Q: The target is an N-acetylmuramoyl-L-alanine amidase from Capnocytophaga, possibly just one domain of it.

Target sequence: MKFLHYIFLGVLCALPMLGQSQKKPVFKVVLDAGHGGKDPGKVVNKNIYEKDVVLKIVLLVGKKLEAHPDIKVIYTRKTDELIDLYERGAIANRNKADVFVSVHCNAHETQVDGA

Starting minibinder: QEEAERALDFFFNPDDPYGDNPGYYKELRRAMRIMVEVAVEVARELGVPLKVEIEFTRSGNILIIDLIVILKLP

Here is the predicted structure of the unmutated complex.
Amino acid sequence: MKFLHYIFLGVLCALPMLGQSQKKPVFKVVLDAGHGGKDPGKVVNKNIYEKDVVLKIVLLVGKKLEAHPDIKVIYTRKTDELIDLYERGAIANRNKADVFVSVHCNAHETQVDGA
Amino acid sequence: QEEAERALDFFFNPDDPYGDNPGYYKELRRAMRIMVEVAVEVARELGVPLKVEIEFTRSGNILIIDLIVILKLP
């Protein structure tokens, strides 16, 4: 605290400007379509796999978000490929994402209405 | 749909440290709305009833959103 007099003056002039406008002019969203490649995820229908459903969702969401100039979209995958779990998180951290969206698809056979 | 809107109401809490940071929450709400709309659209294309669940957690400065599309198989 004994050096606060210079830090206070410099910080007062600089901190609000540096922290707000210079670093993040855009909202960064990482979209993560689960599974992919040899990992199909759950079977949703005969020939419909989770990996394909979630990819379609991610691509459509990304396209709509990219229409907004204040949003930057980053994808963990845009094709039928398997991305390691660590790489999915690394992409978000490396890009300093504001939001990481993991998309999954569960297929519930209706167990029981009552339970 | 309704569960996604309930989650948005939770995030629309004015107790955010920035208080009046409409830019961040505006973009977050827009993203959330788009995610739910697309999930519904895709489920209709598949011809399967659906339920959307959204879960939130934090990891440092990153908001983690788990969008879970539950397809009800015949």
């Amino acid at each position: 605290m004994k050096f606060l007099h210079y830090i206070f003056l410099g910080v007062l002039c600089a901190l609000p400007m540096l922290g707000q406008s210079q670093k993040k002019p855009v909202f960064k969203v990482v979209l993560d379509a689960g599974h992919g490649g040899k990992d199909p995820g759950k079977v949703v229908n005969k020939n419909i796999y989770e990996k394909d459903v979630v990819l379609k969702i991610v691509l459509l969401v990304g396209k709509k978000l990219e229409a907004h100039p204040d949003i930057k979209v980053i994808y963990t995958r845009k094709t039928d490929e398997l991305i390691d779990l660590y790489e999915r998180g690394a992409i978000a951290n490396r890009n300093k994402a504001d939001v990481f969206v993991s998309v999954h698809c569960n297929a519930h056979e209706t167990q029981v209405d009552g339970a | 749909q309704e569960e996604a809107e309930r989650a948005l109401d939770f995030f629309f809490n004015p107790d955010d440290p920035y208080g009046d940071n409409p830019g961040y929450y505006k973009e977050l709400r827009r993203a959330m709305r788009i995610m739910v709309e697309v999930a519904v659209e895709v489920a209709r294309e598949l011809g399967v009833p659906l339920k959307v669940e959204i879960e939130f957690t934090r990891s440092g400065n990153i908001l983690i959103i788990d969008l879970i599309v539950i397809l009800k198989l015949p």

How does this design sit?

A: Its second strand pairs, backbone to backbone, with the target's D98 to H108. Its second helix covers a largely hydrophobic surface, including the target's F27, I57, V61 and L65, and binder E45 forms a salt bridge with target K56. These structures, and every effect on binding, come from computation rather than experiment.

Q: What do the replacements E27I and V42A, in that helix, do?

A: Predicted affinity falls. Isoleucine removes a negative charge beside the target's D70 and still touches its F27 and I71. Alanine, however, hardly reaches target I57, and binder V38 loses that contact too, suggesting a looser helix.

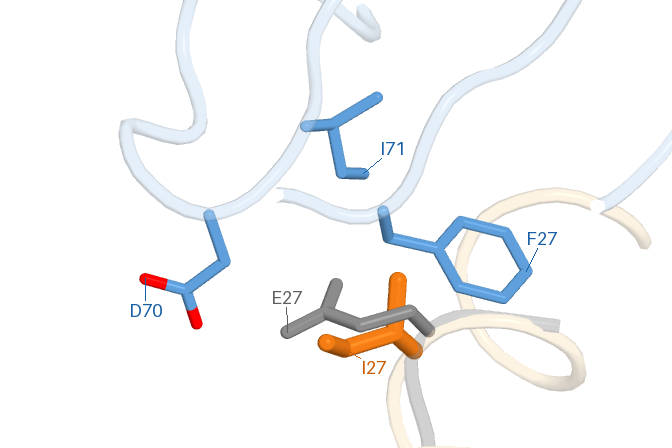
E27I beside target F27, D70 and I71, with the old side chain gray, the new one orange and target residues blue. Throughout, dashed lines are the polar contacts of just the one model drawn; some don't hold up in repeat predictions, and the text doesn't count them.

Q: And A31E in the helix with L71K in the strand?

A: The predicted loss is large, and the variant cannot be placed reliably, so its contacts are unknown. Binder A31 lay near target L65, and binder L71 against target V44 and C105. Charges probably suit such nonpolar surroundings poorly.

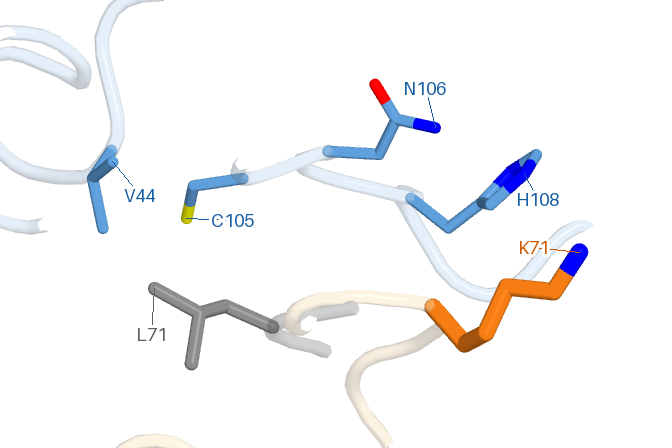
L71K with target V44, C105, N106 and H108, the variant overlaid on the earlier pose.

Q: How about M35A, L63I, I65T and L73P?

A: Computed binding goes down. In the helix, alanine no longer reaches target V101. In the strand, I63 keeps leucine's contacts, but T65 lets go of target V99. Proline, just past the strand, has no backbone NH and gives up the hydrogen bond to target H108. Any of these losses could contribute.

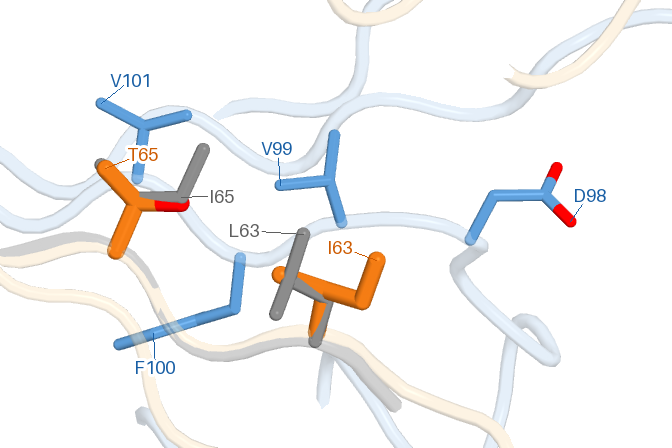
I65T and L63I with target D98 to V101, the old binder overlaid on the new pose.

Q: What happens with K26A in the helix and V48Y in the following loop?

A: This variant is predicted to bind more tightly and becomes the best design so far, carrying both replacements forward. Neither K26 nor A26 has a lasting target contact. The longer tyrosine spans a gap valine did not, hydrogen bonding to target N45 and resting against target I48. Binder L73 also gains hydrogen bonds to target T110. Tyrosine is the likelier contributor, though it is not tested alone.

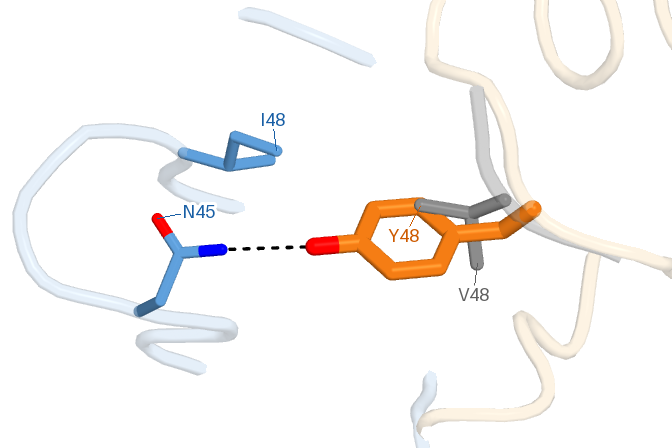
V48Y with target N45 and I48.

Q: What about E27A, I65T, K72E and L73P?

A: Predicted affinity falls sharply. Alanine loses the target's I71 and threonine its V99, while position 72 stays marginal. Proline forfeits the hydrogen bonds to target H108 and T110 and the contacts with V44 and A107, probably loosening the strand's end.

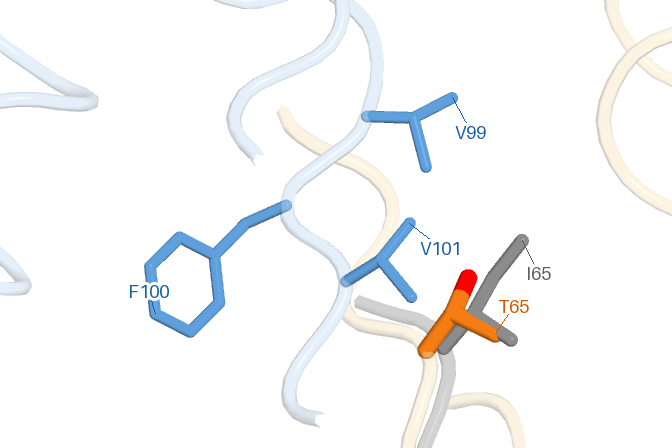
I65T with target V99, F100 and V101.

Q: And the helix replacements E27F and I34D?

A: They bring a predicted loss. Phenylalanine adds contact with target V29, but aspartate keeps only target K64, abandoning V61 and L65. That hydrophobic patch plausibly disfavors a charge.

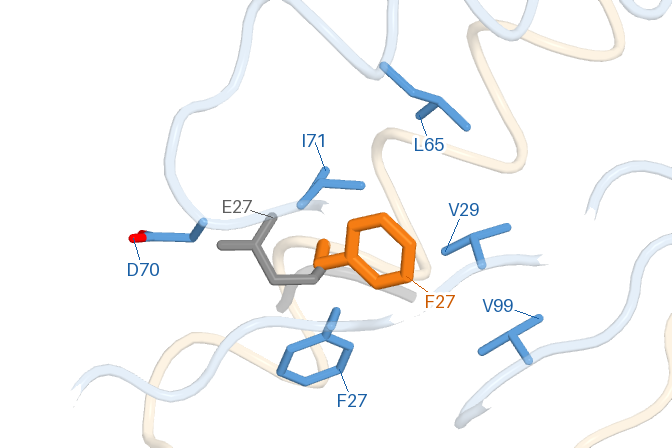
E27F with target F27, V29, D70 and I71.

Q: How do L63I and I70F fare, both in the strand?

A: Computed binding goes down steeply. Isoleucine keeps the backbone bonds to target D98 and F100, and phenylalanine touches target N106 as well as H108. Binder I64 loses target F100, but the contacts hardly explain so large a drop.

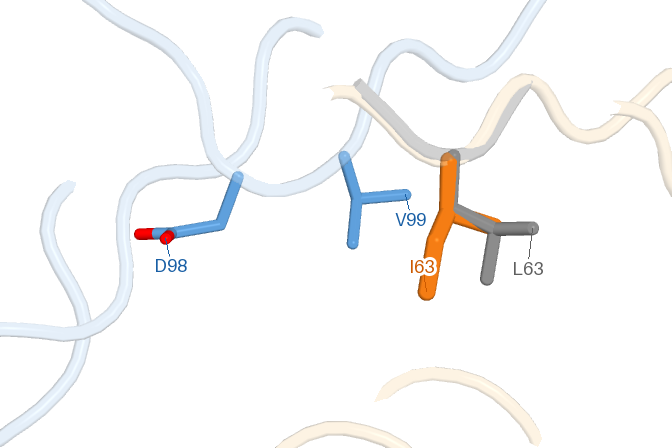
L63I with target D98 and V99.

Q: What do E27R and M35W do in the helix?

A: The variant is predicted to bind far more weakly. Arginine turns a like-charge pairing with target D70 into a salt bridge, and tryptophan adds target V29 and L31 to methionine's contacts. Both look attractive, so the cause is unclear; the large ring may crowd the interface.

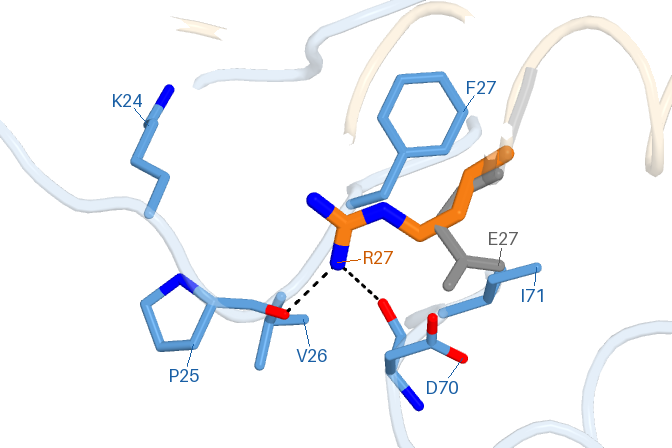
E27R with target P25, F27, D70 and I71.

Q: And E27T with L46M, at the helix's far end?

A: Predicted affinity falls. Threonine hydrogen bonds to target D70, and methionine reaches target I48 in addition to V53. Binder L73 loses its hydrogen bonds to target T110, but the contacts give no clear cause.

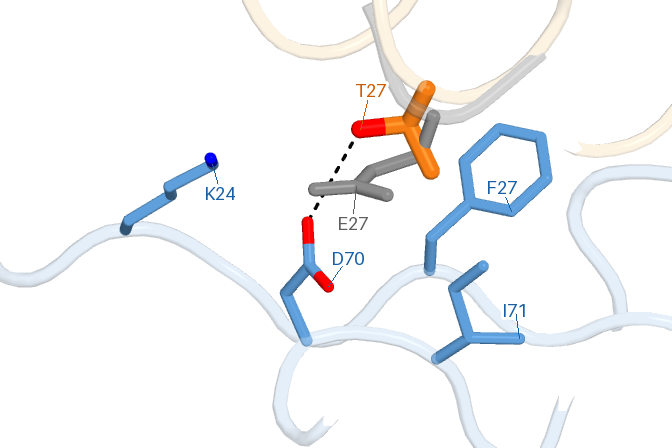
E27T with target F27, D70 and I71.

Q: What about F11L, Y24G, I34T and L67F?

A: Computed binding goes up, and this becomes the best design so far, with all four carried forward. Position 11, in the first helix, stays off the interface. Threonine, branched like isoleucine, keeps target V61, K64 and L65. F67 retains the strand's backbone bonds but loses target V103. Glycine, in a loop, gives up most of tyrosine's contact with target F27 and D98, while binder L28 and L63 gain target V99 and binder A31 gains target L65. Removing the ring may let the helix settle, but no replacement can be credited alone.

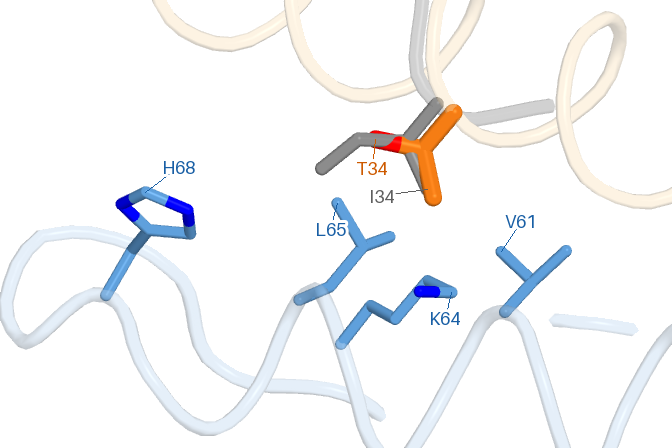
I34T with target V61, K64, L65 and H68.

Q: And K51R and D66L, one in each strand?

A: Predicted affinity is essentially unchanged, so neither is kept. Arginine only grazes target H108. Leucine lies against target S102 and H104, where aspartate made little contact, and binder L73 regains backbone pairing with target T110, all without evident benefit.

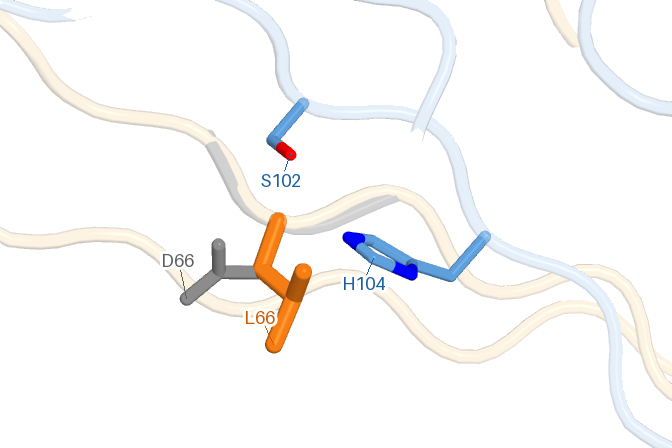
D66L with target S102 and H104.

Q: How about A31S, M35Y, Y48Q and L63I?

A: There is a large predicted loss. Serine and tyrosine keep their predecessors' contacts, but glutamine loses the hydrogen bond to target N45, and isoleucine loses target V99. The binder repositions, and its L73 unpairs from target H108. Aromatic bulk at 35 is again one possible cause.

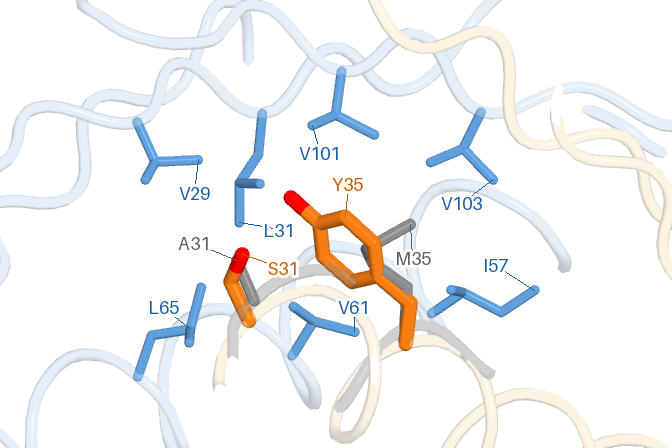
M35Y and A31S with target V61, L65, V101 and nearby residues.

Q: What happens with E27I, V38I, Y48Q and L71F?

A: Computed binding goes far down. Both isoleucines preserve the earlier helix contacts, while glutamine again fails to bond with target N45. Phenylalanine reaches target V53 but loses the backbone bond to H108, and the binder sits differently. The ring may be too large for leucine's place.

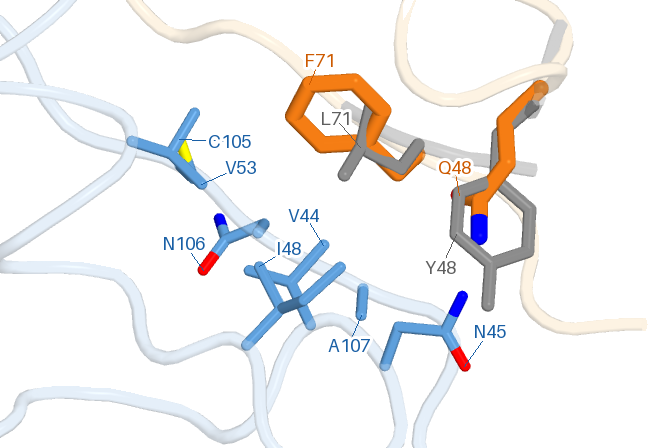
L71F and Y48Q with target V44, N45, V53 and C105.

Q: And L28M, Y48K, L63Y and I70V?

A: Much weaker binding is predicted. M28, Y63 and V70 keep the same target partners, whereas lysine has no stable contact where tyrosine bonded to target N45. That is a likely contributor, and binder V69 also loses target C105.

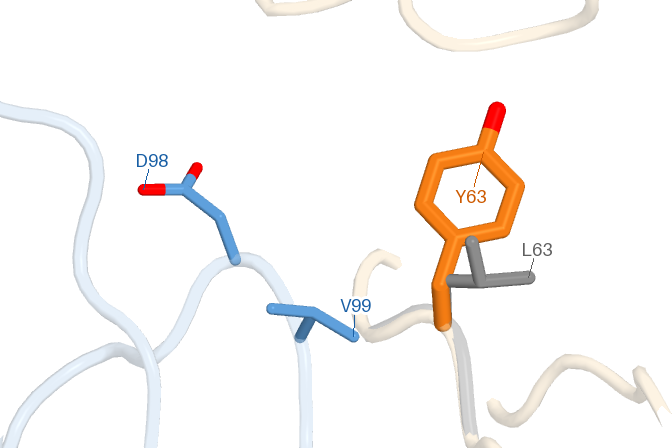
L63Y with target D98 and V99.

Q: What about L71K with P74A, at the binder's tip?

A: Predicted affinity falls a long way. Proline only brushed target E109, so alanine gives up little. Lysine loses target C105, most contact with V44, and the backbone bonds to N106 and H108, suggesting that leucine anchors this end of the strand.

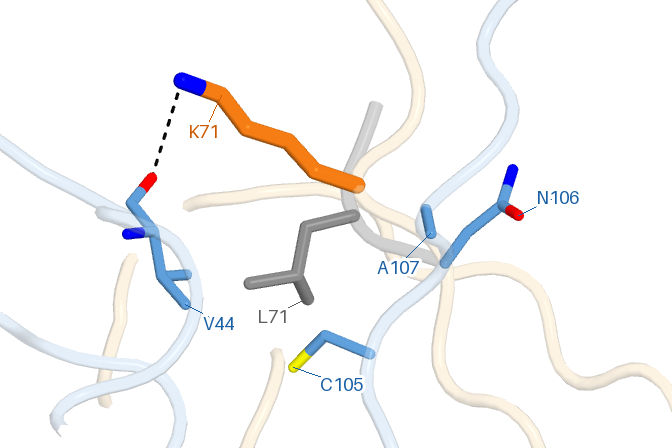
L71K with target V44, C105, N106 and A107.

Q: How do E27Q, L46A, F67Y and P74F fare?

A: The result is a large predicted loss. Glutamine hydrogen bonds to target D70, tyrosine touches target V103, and F74 finds no partner. Alanine loses leucine's hold on target I48 and V53, which may unseat the helix's end. The binder moves, and its L73 loses the bond to target H108.

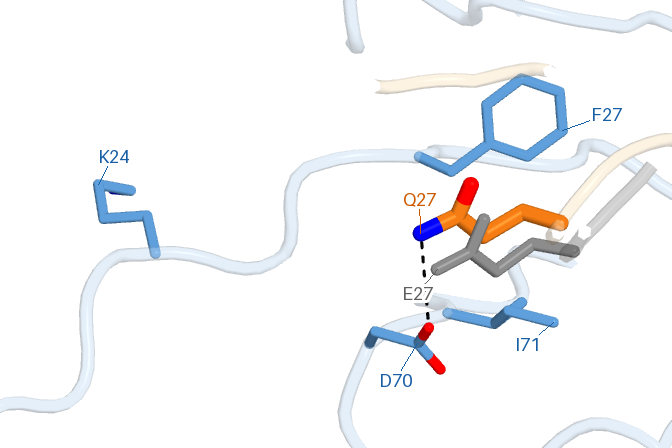
E27Q with target K24, F27, D70 and I71.

Q: And the strand replacements V69W and L71T?

A: The variant is predicted to bind much more weakly. Both positions leave the target, losing the pairing with its H104, N106 and H108, and the binder rearranges so that its P49 bonds to H108 instead. Tryptophan may be too bulky beside target C105, and threonine too small and polar.

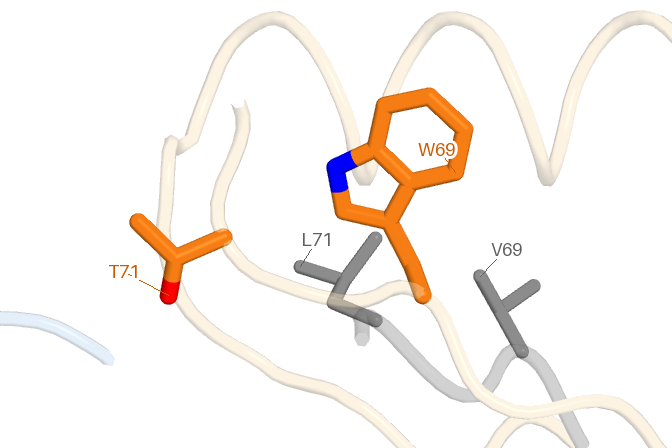
L71T and V69W, the old binder overlaid on the new pose, with no target residue close enough to draw.

Q: Which design is best overall?

A: The one carrying F11L, Y24G, K26A, I34T, V48Y and L67F. It is predicted to bind far more tightly than the start, with a confidently modelled interface.

Final sequence: QEEAERALDFLFNPDDPYGDNPGGYAELRRAMRTMVEVAVEVARELGYPLKVEIEFTRSGNILIIDFIVILKLP

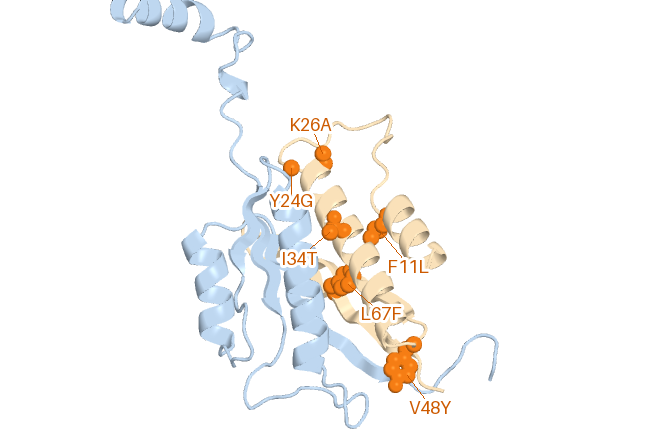
The final complex, target pale blue and binder pale orange, with side chains that differ from the start as orange spheres.

Q: What does this target want from a binder?

A: The predictions favor a strand paired continuously with the target's D98 to H108, through binder positions 63, 65, 67, 69, 71 and 73. Aliphatic side chains suit it: I65 against target V99 and V101, V69 against C105, and especially L71 against V44 and C105.

In the helix, they favor a small residue at 31, an uncharged branched one at 34, and M35, V38, V42 and L46 along the target's hydrophobic surface. Polar contacts complete the interface: binder R30 to target H68, E45 to target K56, and Y48 to target N45.

Because replacements come in groups, the warnings are inferences. The predictions disfavor negative charge at 31 or 34, aromatic bulk at 35 or 69, alanine at 42 or 46, proline at 73, and replacing L63, L71 or Y48. No variant that changes binder E27 brings a predicted gain despite its like-charged neighbor, target D70, so a new salt bridge or hydrogen bond does not guarantee a better design.